Engineer: The target is a toxin from Lachnospiraceae: MDIKLSKAEVSRFLAEMNRILEDENFNIDTNFRLIKSTKEEIEYSTPFTLIDLDFDIFDVVNELKSLEVNHYSEAKLDEDDPNPPILLVFSKIIGGKEIYIKIKCRDINNIGQVICVSFHYAKWNMQYPYK

The starting nanobody, numbered sequentially like the target, is: QVQLVESGGGLVQAGGSLRLSCAASGSIDSVVLYGWYRQAPGKERELVAAIRTGDGSTYYADSVKGRFTISRDNAKNTVYLQMNSLKPEDTAVYYCAAFTLIPSGVYWGQGTQVTVSS

Co-folded model of the target and the binder:
């Protein structure tokens, strides 16, 4: 299902994400996770996109730090998770192409973690409700 | 933390009605969405209806549109599912869920059984 988040909700999410990513004690191994799932269409997979852009995990983190409300596309439930949390989808142009970015933030034993579930070339045109 | 307690389940004949309630307590200001899920024996849990805390907008699965209505009483912190024109295929355990954004999370009630007999 598509969940309509307000500008204020998206802004608060981005503020919390950046609080985690910009913390002076930020540790890539504990505060960030990038999911590298394979898909039938390799061209629209995270592993392919990272290789094609020549991106490492820190490049991904830097792109997340520059996300703004106008990059917000939609929110959805993570239906692959038996406890389906809300995921936020953003998109922006990187290397001349739209990149589909799907994120959630969670708290594990009072340790904030940003989870990038997807970072890949968009297969379809993206929508930007707050552009 | 968010705690959810469902009530209102039971046995009802086809064509009948039930109203489920979900009382929410705890850190409920962080909830951005409430949902009703159901799980029939041998089936995966499925979303039936949902309501946004911000603007009250609603979602319904196609199988229940026109028969079920989700609503919320903000003063009582209670979410309702009015189920009308019940069918045997509506038989399931119904679960209330609350969804948070920061951090992303989902909280479940214990479930309430709904049984629809012919």
């Amino acid at each position: 299902m598509d969940i309509k988040l307000s500008k204020a909700e998206v802004s608060r999410f981005l503020a919390e994400m950046n609080r985690i990513l910009e913390d002076e004690n930020f540790n890539i191994d504990t505060n960030f996770r990038l999911i590298k799932s394979t898909k039938e269409e390799i061209e629209y997979s995270t592993p392919f996109t990272l290789i094609d852009l020549d991106f490492d995990i820190f490049d991904v983190v830097n792109e997340l730090k520059s996300l703004e409300v106008n990059h917000y596309s939609e929110a959805k439930l993570d239906e692959d998770d038996p406890n389906p949390p809300i995921l936020l989808v953003f998109s922006k142009i990187i290397g001349g192409k739209e990149i589909y970015i799907k994120i959630k933030c969670r708290d594990i034993n009072n340790i904030g973690q940003v989870i990038c579930v997807s970072f890949h070339y968009a297969k379809w045109n993206m929508q930007y409700p707050y552009k | 933390q968010v705690q959810l307690v469902e009530s209102g389940g039971g046995l009802v004949q086809a064509g009948g009605s039930l109203r489920l309630s979900c009382a929410a307590s705890g850190s409920i200001d962080s909830v951005v969405l409430y949902g009703w899920y159901r799980q029939a024996p041998g089936k995966e849990r499925e979303l039936v209806a949902a309501i946004r805390t911000g603007d009250g907008s609603t979602y319904y699965a196609d199988s229940v549109k026109g028969r079920f209505t989700i609503s919320r009483d903000n003063a009582k912190n209670t979410v309702y599912l009015q189920m009308n024109s019940l069918k045997p295929e509506d038989t399931a355990v119904y679960y209330c869920a609350a969804f948070t954004l920061i951090p992303s999370g989902v909280y479940w009630g214990q479930g309430t059984q709904v049984t629809v007999s012919s």

Analyst: All structures and binding outcomes here are computed, not measured.

Engineer: Does mutating the binder's Val106 to Pro, in CDR3, make the association less stable?

Analyst: No, it is predicted to become more stable, so this variant becomes the baseline. Proline keeps valine's contact with target Asn83 and adds Pro84, which binder Tyr37 now also reaches. Its rigid ring may steady CDR3 against this target loop.

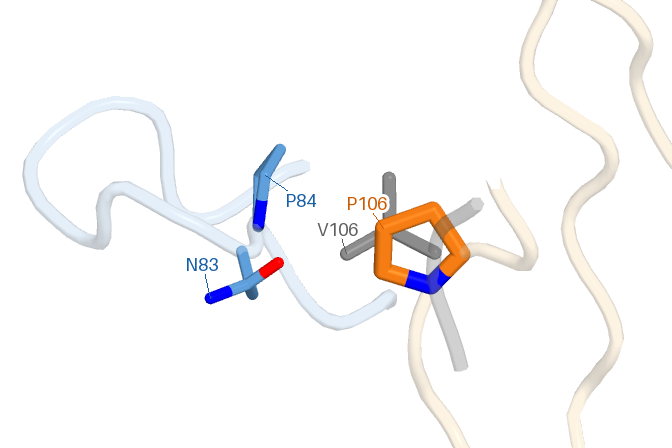
Val106 to Pro beside target Asn83 and Pro84, with the old side chain gray, the new one orange and target residues blue. Throughout, dashed lines are the polar contacts of just the one model drawn; the text follows the consensus of the predictions, so the two can differ.

Engineer: How do you rate Tyr59 to Ile in CDR2 with Pro106 to Ile: better, worse or equivalent?

Analyst: A far worse binder, as modelled. Position 59 still meets target Met1, and position 106 still meets Asn83 and Pro84, so their contacts explain little. Losing proline's rigidity could matter, but neither mutation is isolated.

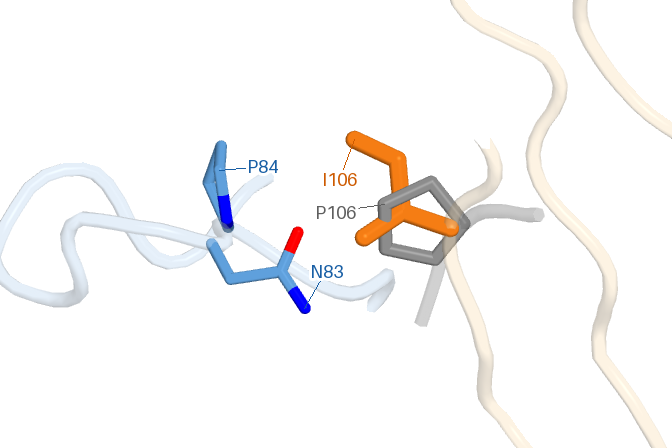
Pro106 to Ile beside target Asn83 and Pro84.

Engineer: What do Ala50 to Trp and Thr53 to Asn, both in CDR2, do to binding?

Analyst: Predicted binding becomes weaker. Alanine sits against target Met1, whereas tryptophan only grazes Met1 and Asp2, and binder Leu33 loses Met1 too. Asparagine gives up threonine's faint contact with target Glu9. The indole may fit poorly, though either mutation could be responsible.

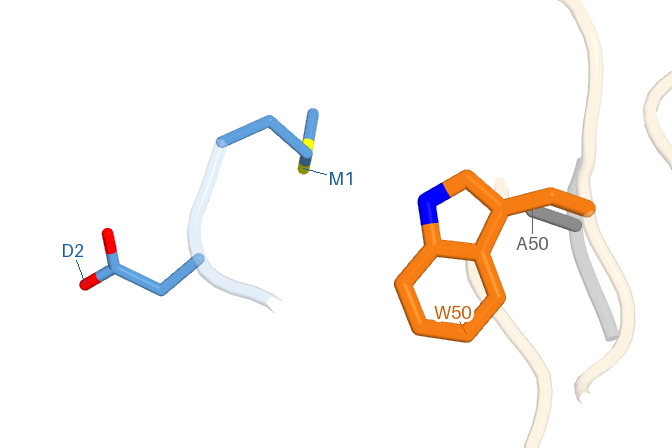
Ala50 to Trp near target Met1 and Asp2.

Engineer: Does Ser30 to Arg in CDR1, with Phe99 to His in CDR3, compromise binding?

Analyst: No, it is a predicted improvement, and both mutations carry forward. Serine has no lasting contact, while arginine reaches target Arg12, despite their like charges. Histidine preserves phenylalanine's packing against target Leu77, Pro84 and Ile86 and adds a hydrogen bond to the Pro84 backbone. Either could contribute.

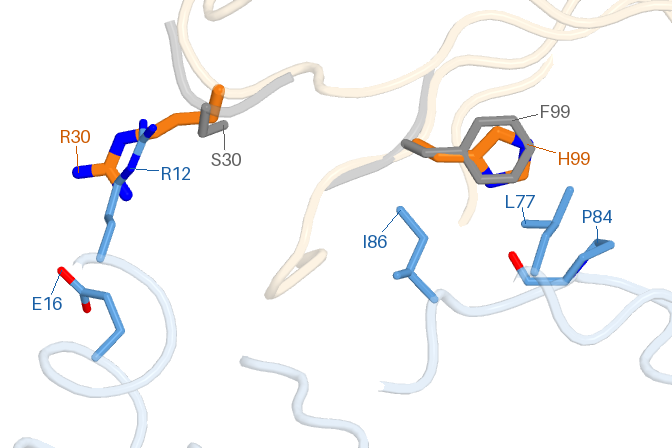
Phe99 to His and Ser30 to Arg, with target Arg12, Glu16, Leu77, Pro84 and Ile86.

Engineer: Would a variant with His99 to Phe and Ile102 to Val, in CDR3, be preferred over the baseline?

Analyst: No, neither is expected to bind better, so the baseline stays. Phenylalanine gives up the hydrogen bond, while the shorter valine keeps target Phe13, Glu16 and Cys105 but loses Arg106. Unless the mutations offset each other, histidine's bond seems dispensable.

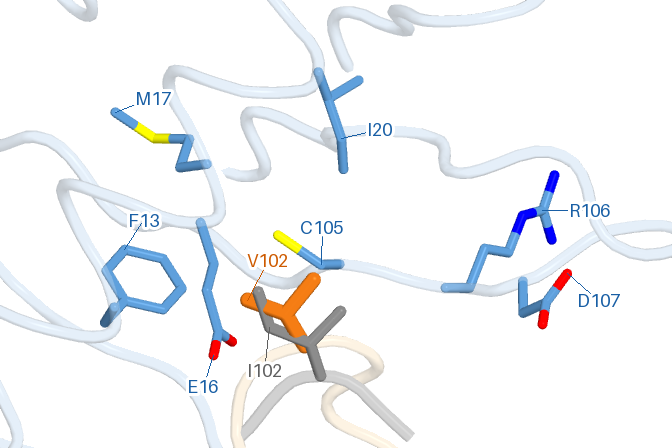
Ile102 to Val among target Phe13, Glu16, Cys105 and Arg106.

Engineer: Would switching to Arg52 to Tyr in CDR2, plus Ser104 to Asn in CDR3, improve our hit?

Analyst: No, it is a large predicted setback. Tyrosine keeps arginine's hydrogen bond to the target's Lys4 backbone and adds one to Asp2, but forfeits the Glu9 salt bridge. Asparagine presses against target Asp107, which serine only brushes. The lost charge pair or the extra bulk could be to blame.

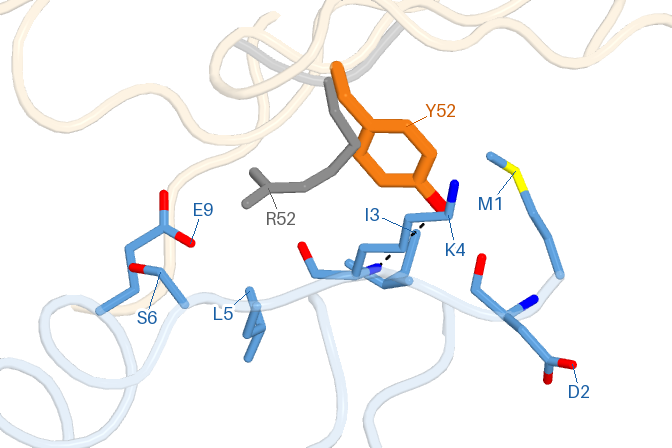
Arg52 to Tyr near target Asp2, Ile3, Lys4 and Glu9.

Engineer: Do His99 to Tyr and Thr100 to Ile, in CDR3, destabilize the association?

Analyst: Yes, the modelled association becomes much less stable. Tyrosine retains target Leu77 and Ile86 but loses Pro84, and isoleucine drops threonine's light touch on Ile86. Since phenylalanine appears tolerated at 99, the added hydroxyl or the larger neighbor may disturb the loop.

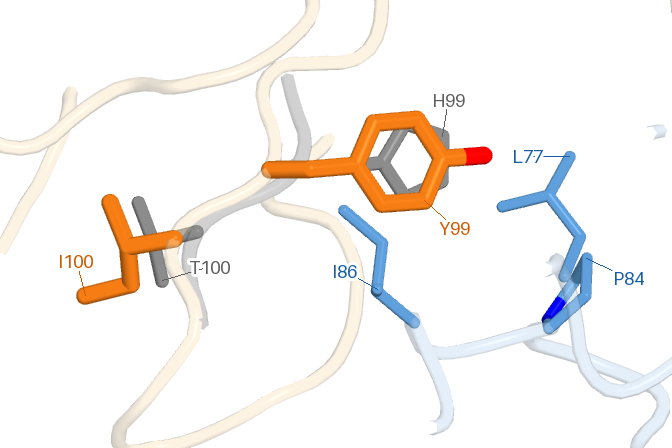
His99 to Tyr and Thr100 to Ile near target Leu77, Pro84 and Ile86.

Engineer: Is Ile102 to Phe with Gly105 to Glu, also in CDR3, better, worse or equivalent?

Analyst: A better binder by prediction, and the new baseline. Phenylalanine trades target Phe13 and Arg106 for Ile20, keeping Glu16 and Cys105. Where glycine offers almost nothing, glutamate lies against target Asn83 and Arg106 and forms a salt bridge with Lys104. Binder Ser104 also gains backbone hydrogen bonds to target Ile86 and Cys105, suggesting that the pair seats CDR3 better against these strands.

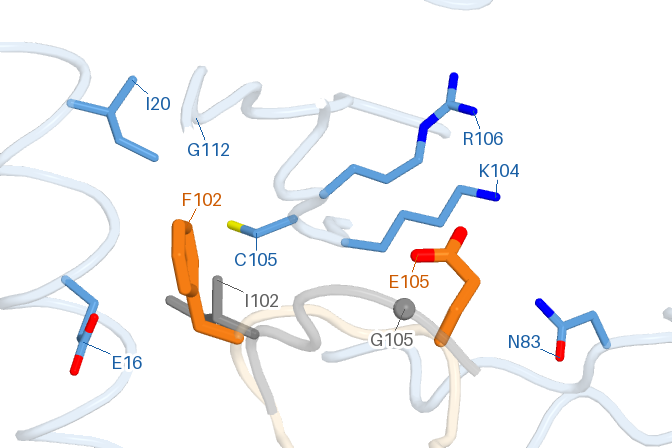
Ile102 to Phe and Gly105 to Glu, with target Glu16, Ile20, Asn83, Lys104, Cys105 and Arg106.

Engineer: What follows from Leu101 to Gln in CDR3 together with Pro106 to Ile?

Analyst: Computed binding becomes much weaker. Leucine nestles among target Leu5, Glu9, Phe13 and Ile86, while glutamine keeps only Glu9, hydrogen bonding to its backbone. Isoleucine retains proline's partners. A polar group probably suits this oily pocket poorly, but Ile106 also appears in an earlier large loss.

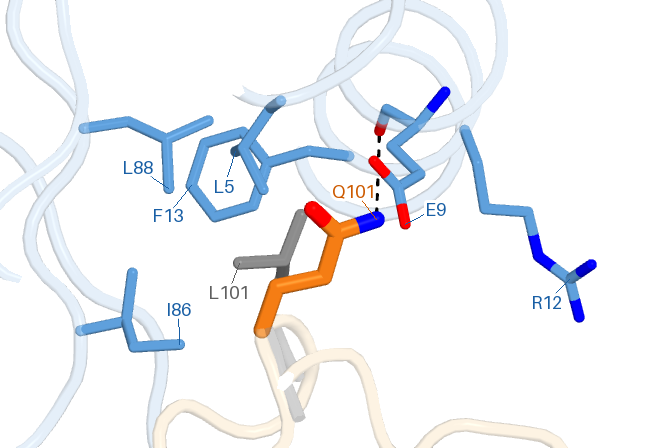
Leu101 to Gln among target Leu5, Glu9, Phe13 and Ile86.

Engineer: Do Thr100 to Ser and Glu105 to Thr compromise binding?

Analyst: No, the prediction roughly matches the baseline, which stays. Serine loses a marginal contact with target Ile86. Threonine lacks the Lys104 salt bridge and only skims target Asn83 and Arg106, so that bridge looks nonessential.

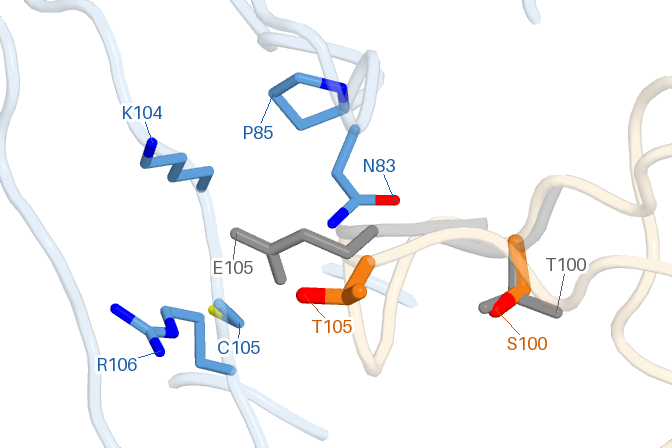
Glu105 to Thr and Thr100 to Ser, with target Asn83, Lys104 and Arg106.

Engineer: Would Ala50 to Tyr with Glu105 to Gln be preferable?

Analyst: No, predicted binding is about equal, and the baseline holds. Tyrosine keeps target Met1 and adds Ile3, so position 50 can evidently accommodate a ring. Neutral glutamine retains only target Asn83, again suggesting that the negative charge is optional.

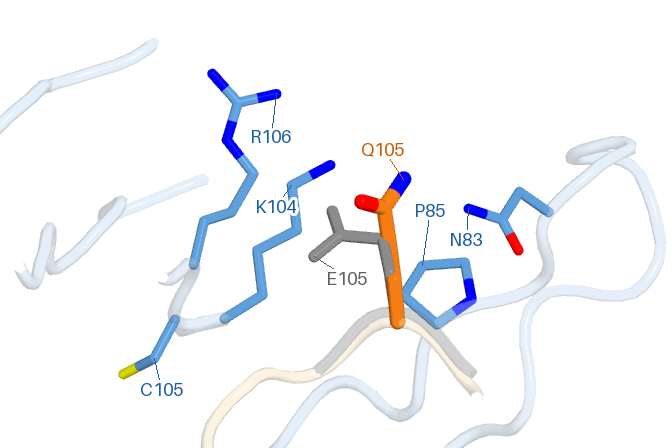
Glu105 to Gln near target Asn83, Lys104 and Arg106.

Engineer: Would adopting Ser104 to Tyr improve our hit?

Analyst: No, the models show a major setback. Tyrosine rests against target Cys105 and Arg106, but serine's hydrogen bonds to the Ile86 and Cys105 backbones disappear. Binder Phe102 also loses target Ile20, and Arg30 loses a salt bridge it has formed with target Glu16. The ring probably prevents the backbones from approaching closely.

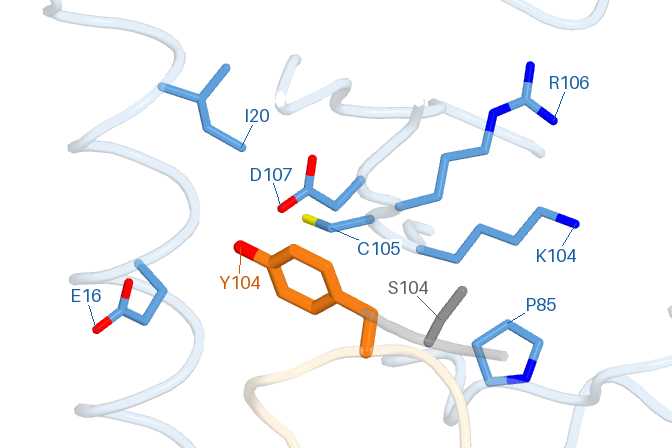
Ser104 to Tyr near target Lys104, Cys105 and Arg106.

Engineer: Does Leu101 to Arg make the association less stable?

Analyst: Yes, it is predicted to be less stable. Arginine still contacts target Leu5, Glu9 and Phe13, but loses Ile86 and brings positive charge near Arg12. Binder Arg52 also loses its Glu9 salt bridge. This single mutation supports the idea that the pocket prefers a hydrophobic occupant.

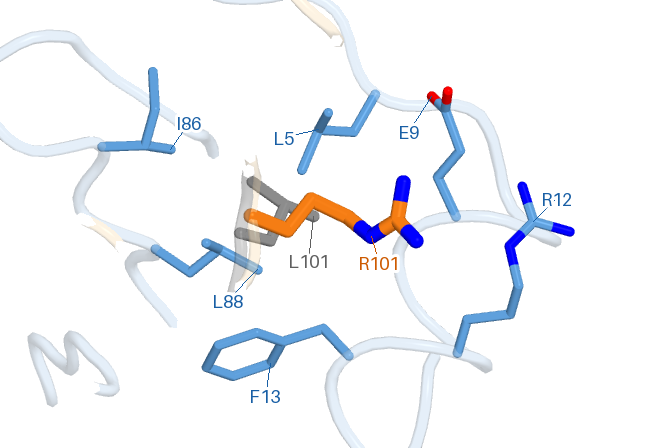
Leu101 to Arg among target Leu5, Glu9, Arg12, Phe13 and Ile86.

Engineer: How does Arg52 to Tyr with Phe102 to Leu compare?

Analyst: Equivalent in the predictions, so the baseline remains. Leucine keeps target Glu16 and Cys105 but not Ile20. Tyrosine again loses the Glu9 bridge, while binder Asp55 and Ser57 engage target Lys4. Tyr52 can thus be tolerated, which casts suspicion on Asn104 in the earlier pairing, though the baselines differ.

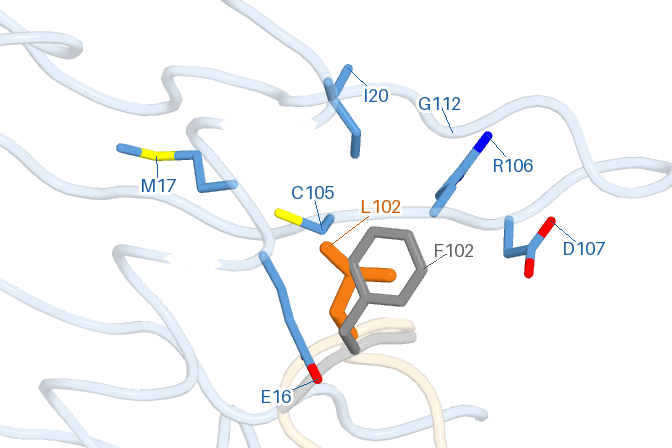
Phe102 to Leu near target Glu16, Ile20 and Cys105.

Engineer: What consequence do Phe102 to Pro and Glu105 to Arg have?

Analyst: Binding is expected to weaken. Proline exchanges target Ile20 and Cys105 for Arg12 and Phe13, keeping Glu16, while arginine holds none of glutamate's contacts. Repulsion from target Lys104 and Arg106 is plausible, as is a loop distorted by proline.

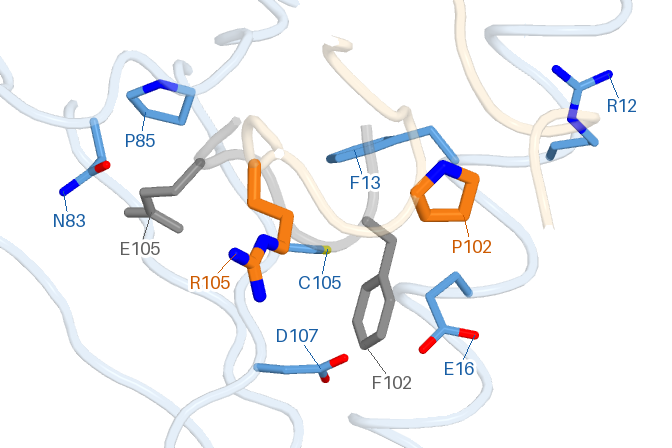
Phe102 to Pro and Glu105 to Arg, with target Arg12, Phe13, Glu16, Asn83 and Cys105.

Engineer: Which design is best overall?

Analyst: The baseline carrying Arg30, His99, Phe102, Glu105 and Pro106, predicted to bind far better than the start, with a confidently modelled interface: QVQLVESGGGLVQAGGSLRLSCAASGSIDRVVLYGWYRQAPGKERELVAAIRTGDGSTYYADSVKGRFTISRDNAKNTVYLQMNSLKPEDTAVYYCAAHTLFPSEPYWGQGTQVTVSS

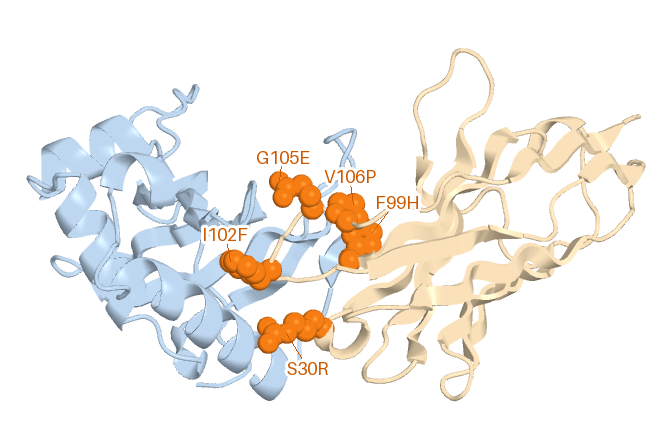
The final complex, target pale blue and binder pale orange, with side chains that differ from the start as orange spheres.

Engineer: What does this target want from a binder?

Analyst: The predictions favor an interface led by CDR3. Hydrophobic Leu101 fills the pocket of target Leu5, Phe13 and Ile86, small Ser104 permits backbone pairing, and Pro106 meets target Asn83 and Pro84. Histidine or phenylalanine suits 99, a hydrophobic side chain suits 102, and glutamate or a neutral polar residue suits 105. Around these, Arg30 pairs with target Glu16, and Arg52, apparently replaceable, with Glu9.

The clearest things to avoid are bulk at 104 and positive charge at 101. Gln101, Ile106, Trp50, Ile59, Asn53, Tyr99, Ile100, Pro102 and Arg105 are also suspect, though each is disfavored only in combination.